Target, betainyl-CoA thioesterase from Pseudomonas aeruginosa: MSQVLTTYETPVLPEWVDYNGHLRDAFYLLVFSYATDALMAHIGLDSQNRDASGHSLFTLECHLNFLHEVKEGARVEVRTQLLGHDRKRLHIHHALYLPGSGQALALSEQMLLHVSLDGPRSAPFEGEVLARVEALAEAHRALPVPEGVGRVIGLPPVR

Starting minibinder, 64 residues: GKKKVKKEIYIKFVFRRDDDDDDDDDLVPKGAIIIVRVTDEDGNEEEERVVIPVENYKFLLFLN

The predicted pose of the binder on its target:
């Protein structure tokens, strides 16, 4: 069976913590941003391909939950699940963990929009990027939906 | 004092409002809305809303 992706791993750096040695909110956001960058690379939108094609993803919404403090020097990893997609959007879920743990430390649910930077304007997924999005969706189809998803974020209805 | 046990941040990046009905493809950034919510050990919630104007959009490091 397919597993969520492990999109980013890092130690918590000294410059990311407060005076108590705990990861600051801004740096949870940064870690999740790096995880989104890795997801983009996984579907064929790494920095080189974004420059070459003129396409990227813009974040429309994100909803973060900060569940447990994380100490300086702890190694953490982000596990990422594609919850759903439509012709132009990805609905994703990131969760931060200590490796080997089943306890999420923080969550980031995001809605991302595929765009052409010539505009900018929204654009449907096409070509290899579409193929990789579809492959990831199939790989994640049977995964359970994480708790708390969809309270305020969701794909628009199909028409 | 009450111990805070849950913190959430919701961010919406606002673009031209079309309702959207459509696939109006143009994206004109209008700013962002940030909502921070903190829940204490008794379940009481406190919420703060911040509107970020479009000229400060670059400070939103999380746009990819």
């Amino acid at each position: 069976m397919s597993q969520v992706l492990t999109t980013y791993e890092t130690p918590v750096l000294p410059e990311w913590v407060d005076y108590n040695g705990h990861l600051r909110d801004a740096f949870y956001l940064l870690v999740f941003s790096y995880a989104t960058d890795a997801l983009m690379a996984h579907i064929g939108l790494d920095s080189q391909n974004r420059d070459a094609s003129g396409h990227s993803l813009f974040t429309l919404e994100c909803h973060l939950n900060f569940l447990h403090e994380v100490k300086e020097g702890a190694r953490v990893e982000v596990r990422t699940q594609l919850l759903g997609h439509d012709r132009k959007r990805l609905h994703i879920h990131h969760a931060l963990y200590l490796p080997g743990s089943g306890q999420a430390l923080a969550l980031s649910e995001q809605m991302l929009l595929h765009v052409s930077l010539d505009g900018p304007r929204s654009a449907p997924f096409e070509g290899e990027v579409l193929a990789r999005v579809e492959a990831l969706a199939e790989a994640h189809r049977a995964l359970p939906v994480p708790e708390g998803v969809g309270r305020v974020i969701g794909l628009p209805p199909v028409r | 004092g009450k111990k805070k046990v849950k913190k959430e941040i919701y961010i919406k990046f606002v673009f031209r409002r079309d309702d959207d009905d459509d696939d109006d493809d143009d994206l004109v950034p209008k700013g962002a809305i940030i909502i921070v919510r903190v829940t204490d050990e008794d379940g009481n919630e406190e919420e703060e809303r911040v509107v970020i104007p479009v000229e400060n959009y670059k400070f939103l490091l999380f746009l990819n």

The binder's first strand pairs with the target strand running from Leu60 to Phe66. An aspartate-rich binder loop reaches target Lys88 and Pro120 to Ser122, while the binder's C-terminus rests against target helix residues Thr36 and Met40. Residues below belong to the binder unless marked as the target's, and each candidate is compared with the parent, the best design at that point. All structures and outcomes are computational predictions of the interface, not measurements.

Candidate 1 is Phe13Pro + Leu61His + Phe62Leu + Asn64His. Phe13 pairs its backbone with target Leu60, Phe62 grazes target Thr59, and Asn64 lies against the target helix. The set is predicted to be slightly damaging and is dropped. His64 gains a hydrogen bond to target Asp37 and Leu62 pairs with target Thr59, but Pro13, lacking an amide hydrogen, loses its strand pairing. In this parent, the losses may just outweigh the gains.

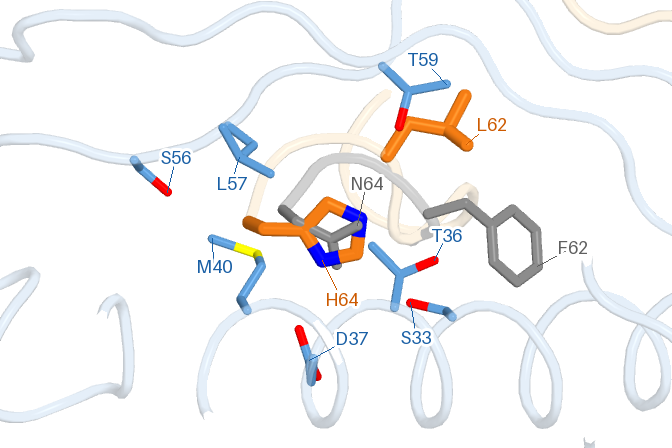
Asn64His and Phe62Leu near target Ser33, Asp37 and Thr59, with old side chains gray, new ones orange and target residues blue. Here and below, any dashes link polar atoms that lie close in one sampled model; a bond that most other predictions lack is treated as absent in the text.

Candidate 2, Asp19Pro + Asp20Tyr + Leu61His + Phe62Leu, replaces residues with little or no target contact. It is predicted to be advantageous and becomes the parent. Pro19 packs against target Leu60, Tyr20 settles among target Leu60, Arg89, Met111 and Pro156 and hydrogen-bonds to target Glu61, and Leu62 reaches target Leu30. Covering this largely nonpolar surface probably helps, although no edit is isolated.

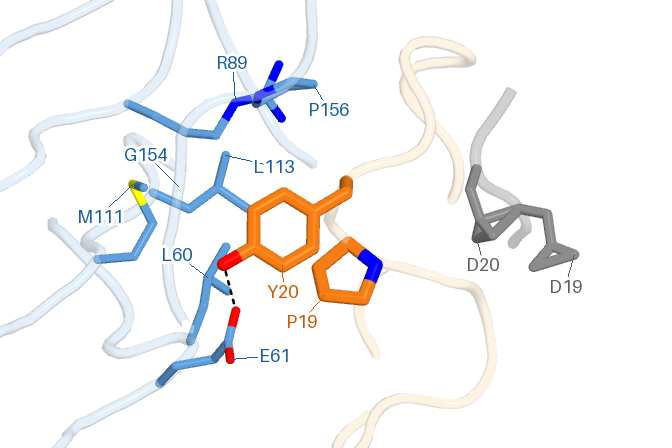
Asp20Tyr and Asp19Pro near target Leu60, Glu61 and Met111, with the old binder overlaid on the new pose.

Candidate 3 carries Lys7Phe + Asp22Trp + Asn64Val. Lys7 forms a salt bridge with target Asp25, Asp22 does so with target Arg89, and Asn64 hydrogen-bonds to target Thr59. The combination is predicted to be severely damaging. The binder can no longer be placed reliably, possibly because hydrophobic side chains cannot replace these polar links.

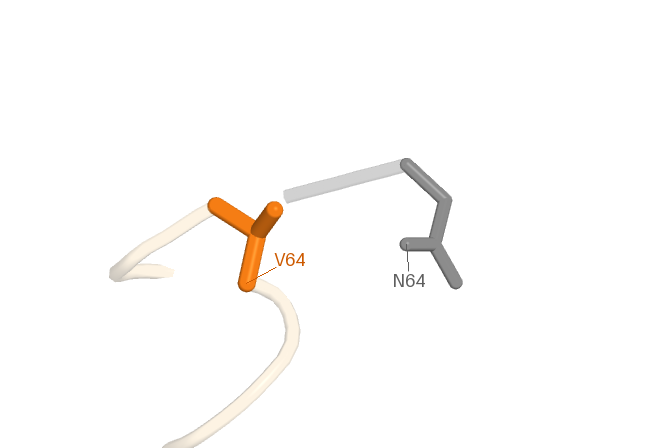
Asn64Val, with the old binder overlaid on the new pose and no target residue near enough to draw.

In candidate 4, Tyr20Arg + Asp21Glu + Ile52Val + Asn64His, the edits affect the ring beside target Met111, the Asp21 salt bridge to target Arg159 and the Asn64 bond to target Thr59. They are predicted to be damaging. Arg20 forms a salt bridge with target Glu61 but gives up target Met111 and Pro156, while His64 engages the target helix. A positive charge so near target Arg89 may be unfavorable.

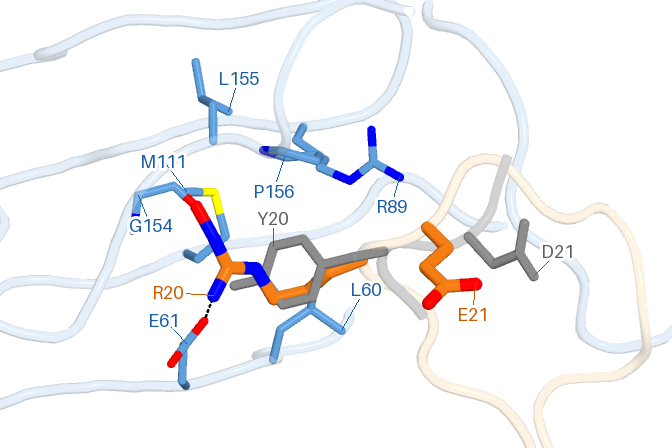
Tyr20Arg and Asp21Glu beside target Leu60, Glu61 and Arg89.

Candidate 5 is Tyr20Asp + Asp26Val + Ala32Val + Leu62Phe. Besides the Tyr20 ring, it replaces Asp26, which brushes target Pro120 and Arg121, and Leu62, which touches target Leu30. These edits are predicted to be tolerated, with no gain, so the parent stays. Asp20 forms a salt bridge with target Arg159, Val26 meets target Gly119, and Pro19 shifts to target Leu113. Tyr20 thus appears replaceable when other contacts compensate.

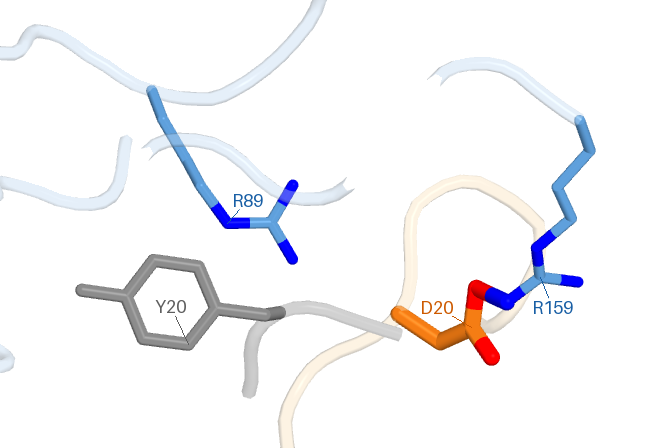
Tyr20Asp near target Arg89 and Arg159, with the old binder superposed on the new pose.

Candidate 6 introduces Leu27Tyr + Leu62Tyr + Asn64Tyr. Leu27 nestles against target Leu113, Val115 and Pro120 to Ser122, while Leu62 and Asn64 contact target Leu30 and Thr59, respectively. The result is predicted to be strongly damaging. Tyr27 keeps its backbone bond but loses packing with target Val115 and Pro120, and Tyr64 trades its hydrogen bond for contact with target Phe58, which Phe15 leaves. The rings may be too bulky for these sites.

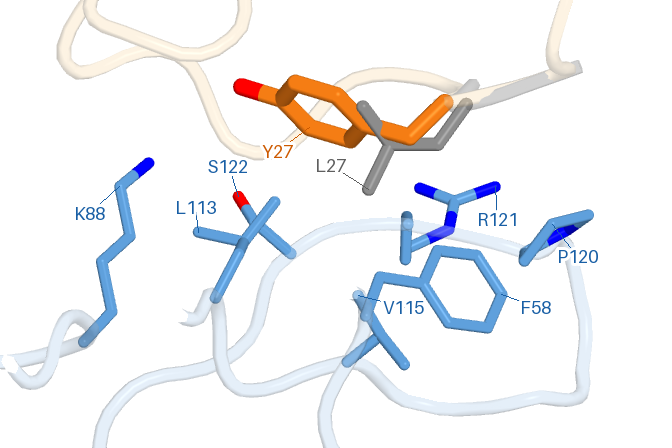
Leu27Tyr among target Leu113, Val115, Pro120 and Arg121.

Candidate 7, Phe13Lys + Leu62Phe + Leu63Pro + Asn64His, alters the strand residue on target Thr59 and Leu60 and a tail that touches target Leu29, Leu30 and Thr59. It is predicted to be tolerated but is not adopted. Lys13 preserves the strand pairing, Phe62 reaches target Leu29 and Cys62, and His64 bonds to target Asp37. Phe15 loses target Phe58, which may offset the tail's gains.

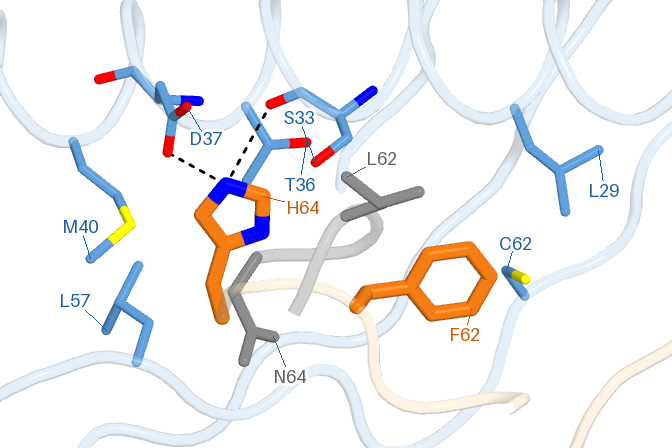
Asn64His and Leu62Phe with target Leu29, Ser33, Asp37 and Cys62.

Candidate 8 combines Tyr10Asn + Asp22Tyr + Asp24Tyr. Tyr10 lies across target Glu61, His63 and Val152, and Asp22 and Asp24 form salt bridges with target Arg89 and Lys88, respectively. The edits are predicted to be severely damaging, and no dependable complex emerges. Either the smaller strand residue or the loss of acids facing a basic patch could be responsible.

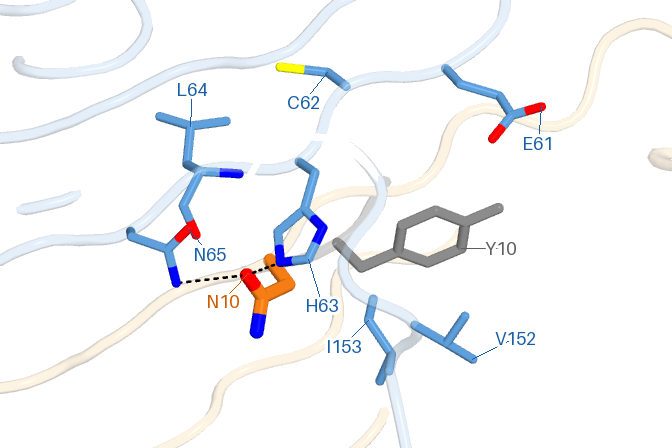
Tyr10Asn opposite target Glu61, His63 and Val152.

Candidate 9 is Tyr10His + Val36Ile + Thr39Val + Leu63Phe. Tyr10 hydrogen-bonds to target Glu61 and Leu63 touches target Leu29, while the others have no stable contact. The effect is predicted to be neutral, leaving the parent in place. His10 keeps the hydrogen bond and the packing with target His63, and Phe63 extends to target Cys62. Another polar ring seems able to stand in for tyrosine.

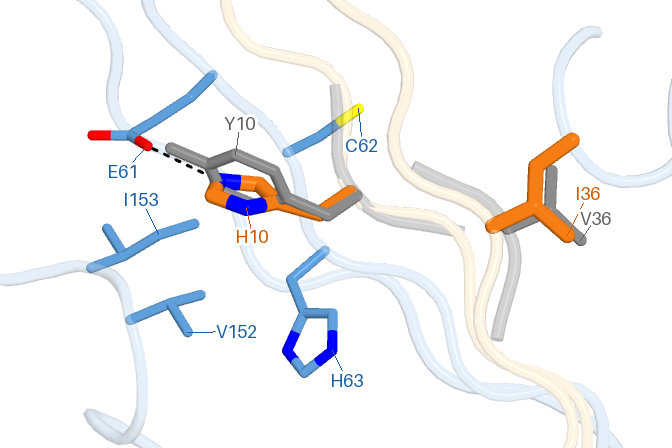
Tyr10His and Val36Ile, shown with target Glu61, His63 and Val152.

Candidate 10 carries Ile9Met + Phe13Thr + Asp22Trp + Asp26Phe. Ile9 sits against target Leu64 and Phe66, Phe13 against target Thr59 and Leu60, and Asp22 pairs with target Arg89; Asp26 makes only glancing contact. This set is predicted to be highly damaging and yields no trustworthy binding arrangement. As in candidates 3 and 8, an aromatic replaces Asp22, suggesting that this acid matters, though it never changes alone.

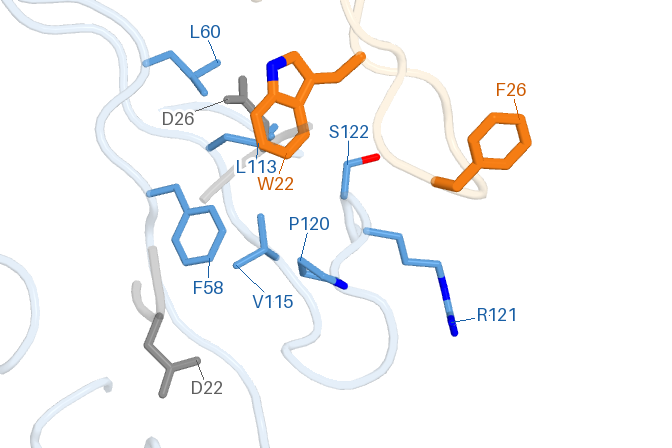
Asp22Trp and Asp26Phe near target Phe58, Pro120 and Arg121, with the old binder overlaid on the new pose.

Candidate 11 is Phe13Pro + Asp26Arg + Asn64His. Phe13 pairs with target Leu60, Asp26 grazes target Pro120 and Arg121, and Asn64 bonds to target Thr59. Together the edits are predicted to be advantageous, and they are carried forward. His64 packs against target Ser33, Thr36 and Met40, hydrogen-bonds to target Asp37, and ties its backbone to target Ser56 and Leu57. Pro13 loses the strand bond but touches target Phe58 and Leu60, while Arg26 remains peripheral. The better-seated tail plausibly contributes. However, Pro13 and His64 also occur in candidate 1, so their value appears to depend on the surrounding sequence.

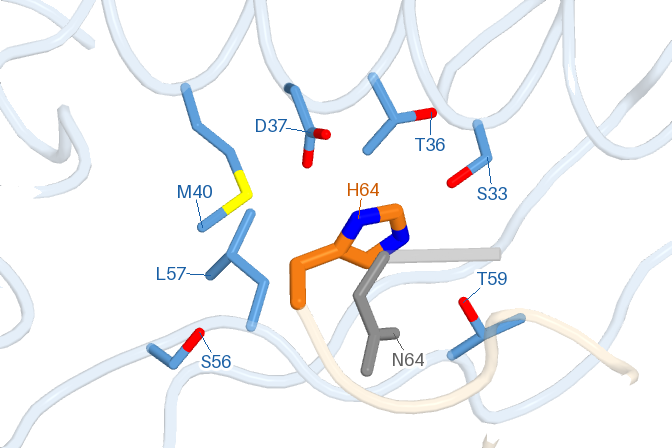
Asn64His beside target Ser33, Thr36, Asp37 and Met40.

Candidate 12, Lys12Met + Asp25Trp + His64Leu, replaces a lysine touching target Glu61, an acid paired with target Arg121, and the histidine on the target helix. It is predicted to be severely damaging. The binder's position becomes uncertain, perhaps because the new side chains cannot sustain the polar links to target Arg121 and Asp37.

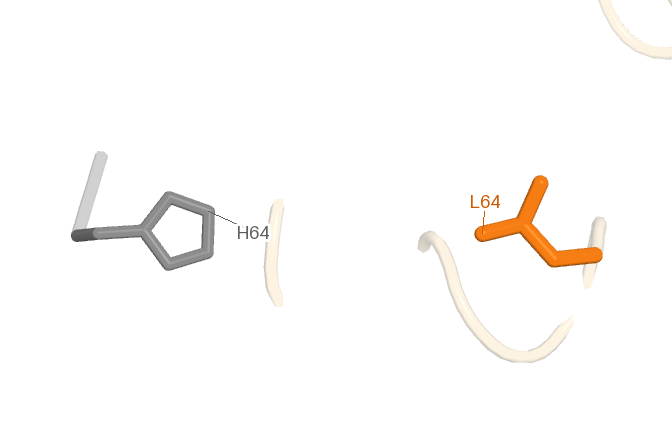
His64Leu, with the old binder superposed on the new pose and no target residue within drawing range.

Candidate 13 introduces Arg16Lys + Asp21Glu + Val28Ile + Tyr57Leu. Of the old residues, only Tyr57 has a stable contact, with target Phe58. The set is predicted to be advantageous and becomes the parent. Leu57 drops that contact and Ile28 merely brushes target Gly119 and Pro120, so the edited residues' contacts do not explain the gain. It may be indirect, since Ile11 now reaches target Leu29 and Leu64, and Ile9 reaches target Asp25.

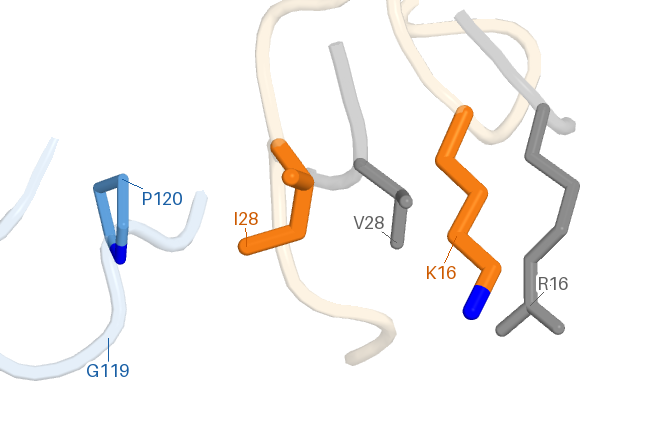
Val28Ile and Arg16Lys, shown with target Gly119 and Pro120.

Candidate 14 is Tyr10His + Thr39Val + Asn44Glu + Leu63Phe. Tyr10 rests on target His63 and Ile153, and Leu63 on target Phe58; the others lack lasting contacts. The edits are predicted to be tolerated but are not kept. His10 retains target His63 and Phe63 retains target Phe58, which probably explains why little changes.

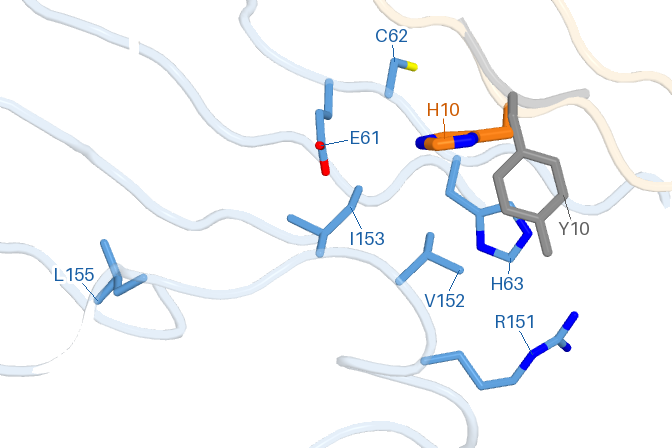
Tyr10His near target His63, Val152 and Ile153.

Candidate 15 combines Arg26Glu + Arg37Thr + Arg49Ile + Leu63Tyr. Arg26 and Arg37 lie near the like charges of target Arg121 and Arg151, Arg49 touches target Pro156, and Leu63 touches target Phe58. The outcome is predicted to be neutral, and the parent stays. The like-charge pairings disappear and Tyr63 holds target Phe58, but Ile49 makes no contact and Ile11 loses packing. The repulsions may be weak, or their relief may be offset by these losses.

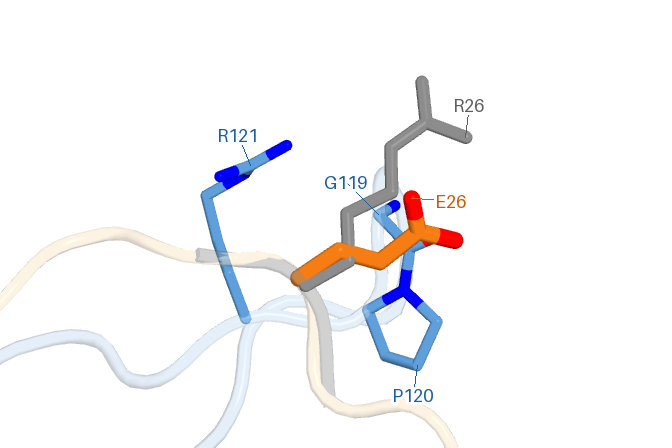
Arg26Glu next to target Gly119, Pro120 and Arg121.

Candidate 16 carries Pro13Leu + Arg26Leu + Leu60Trp + His64Asn. Pro13 contacts target Thr59 and Leu60, Arg26 meets target Gly119, binder Leu60 grazes target Leu29, and His64 sits on the target helix. The combination is predicted to be damaging. Leu13 regains the strand bond but loses packing, Trp60 meets target Phe58, and Asn64 turns toward target Thr59, leaving target Ser33, Thr36 and Asp37. Reduced contact with that helix is one likely cost.

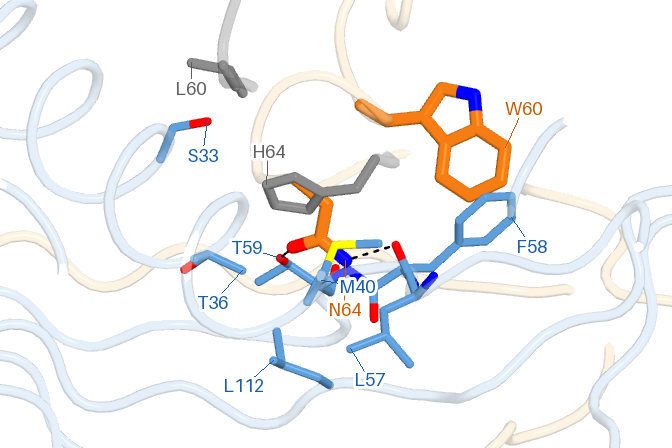
His64Asn and Leu60Trp with target Ser33, Met40, Phe58 and Thr59.

Candidate 17 is Pro13Gln + Val14Tyr + Arg26Glu + Arg49Glu. Pro13 touches target Thr59 and Leu60, Arg26 target Gly119, and Arg49 target Pro156, while Val14 has no partner. These edits are predicted to be damaging. Gln13 hydrogen-bonds to the target strand but loses the proline's packing, and Glu49 leaves target Pro156. Since candidate 15 tolerates Glu26 and the removal of Arg49, suspicion falls on Gln13, although Tyr14 or the added negative charge could contribute.

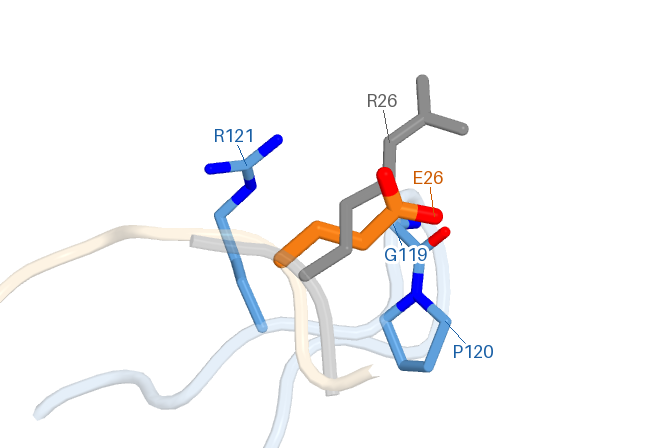
Arg26Glu alongside target Gly119, Pro120 and Arg121.

The best design overall is candidate 13: GKKKVKKEIYIKPVFKRDPYEDDDDRLIPKGAIIIVRVTDEDGNEEEERVVIPVENLKFLHLLH

It accumulates the edits of candidates 2, 11 and 13, has a confidently modelled interface, and is predicted to be far better than the starting design.

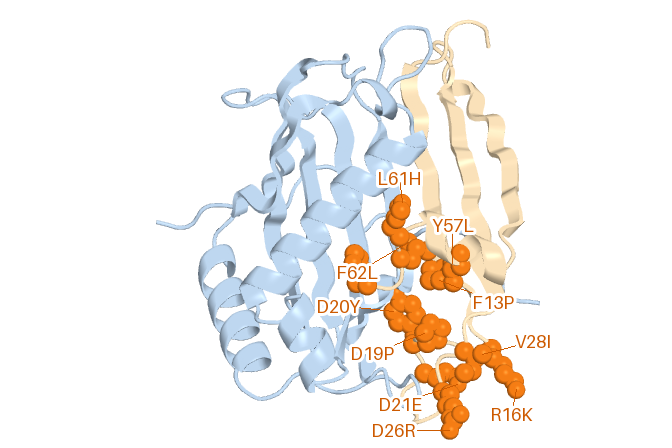
The final complex, with the target pale blue, the binder pale orange and side chains that differ from the start as orange spheres.

For this target, the predictions favor a binder strand paired with target Cys62 to Phe66. Lys7 and Glu8 meet the opposite charges of target Asp25 and Arg151, hydrophobic Ile9 and Ile11 cover target Leu29, Leu64 and Phe66, and a polar ring at position 10, tyrosine or histidine, rests on target His63. In the loop, the favored pattern is Pro19 with a useful but replaceable Tyr20 over target Leu60, an acid at position 22 facing the basic target residues 87 to 89, and an aliphatic Leu27 beside target Pro120. With that loop present, Pro13 and His64 are favored together, the histidine both packing against the target helix and bonding to target Asp37.

Positions 26 and 63 accept varied side chains. The changes to avoid, each inferred from combined edits, are aromatics in place of Asp22, Asp24 or Asp25, tyrosine at position 27, arginine at position 20, and valine, leucine or tyrosine at position 64.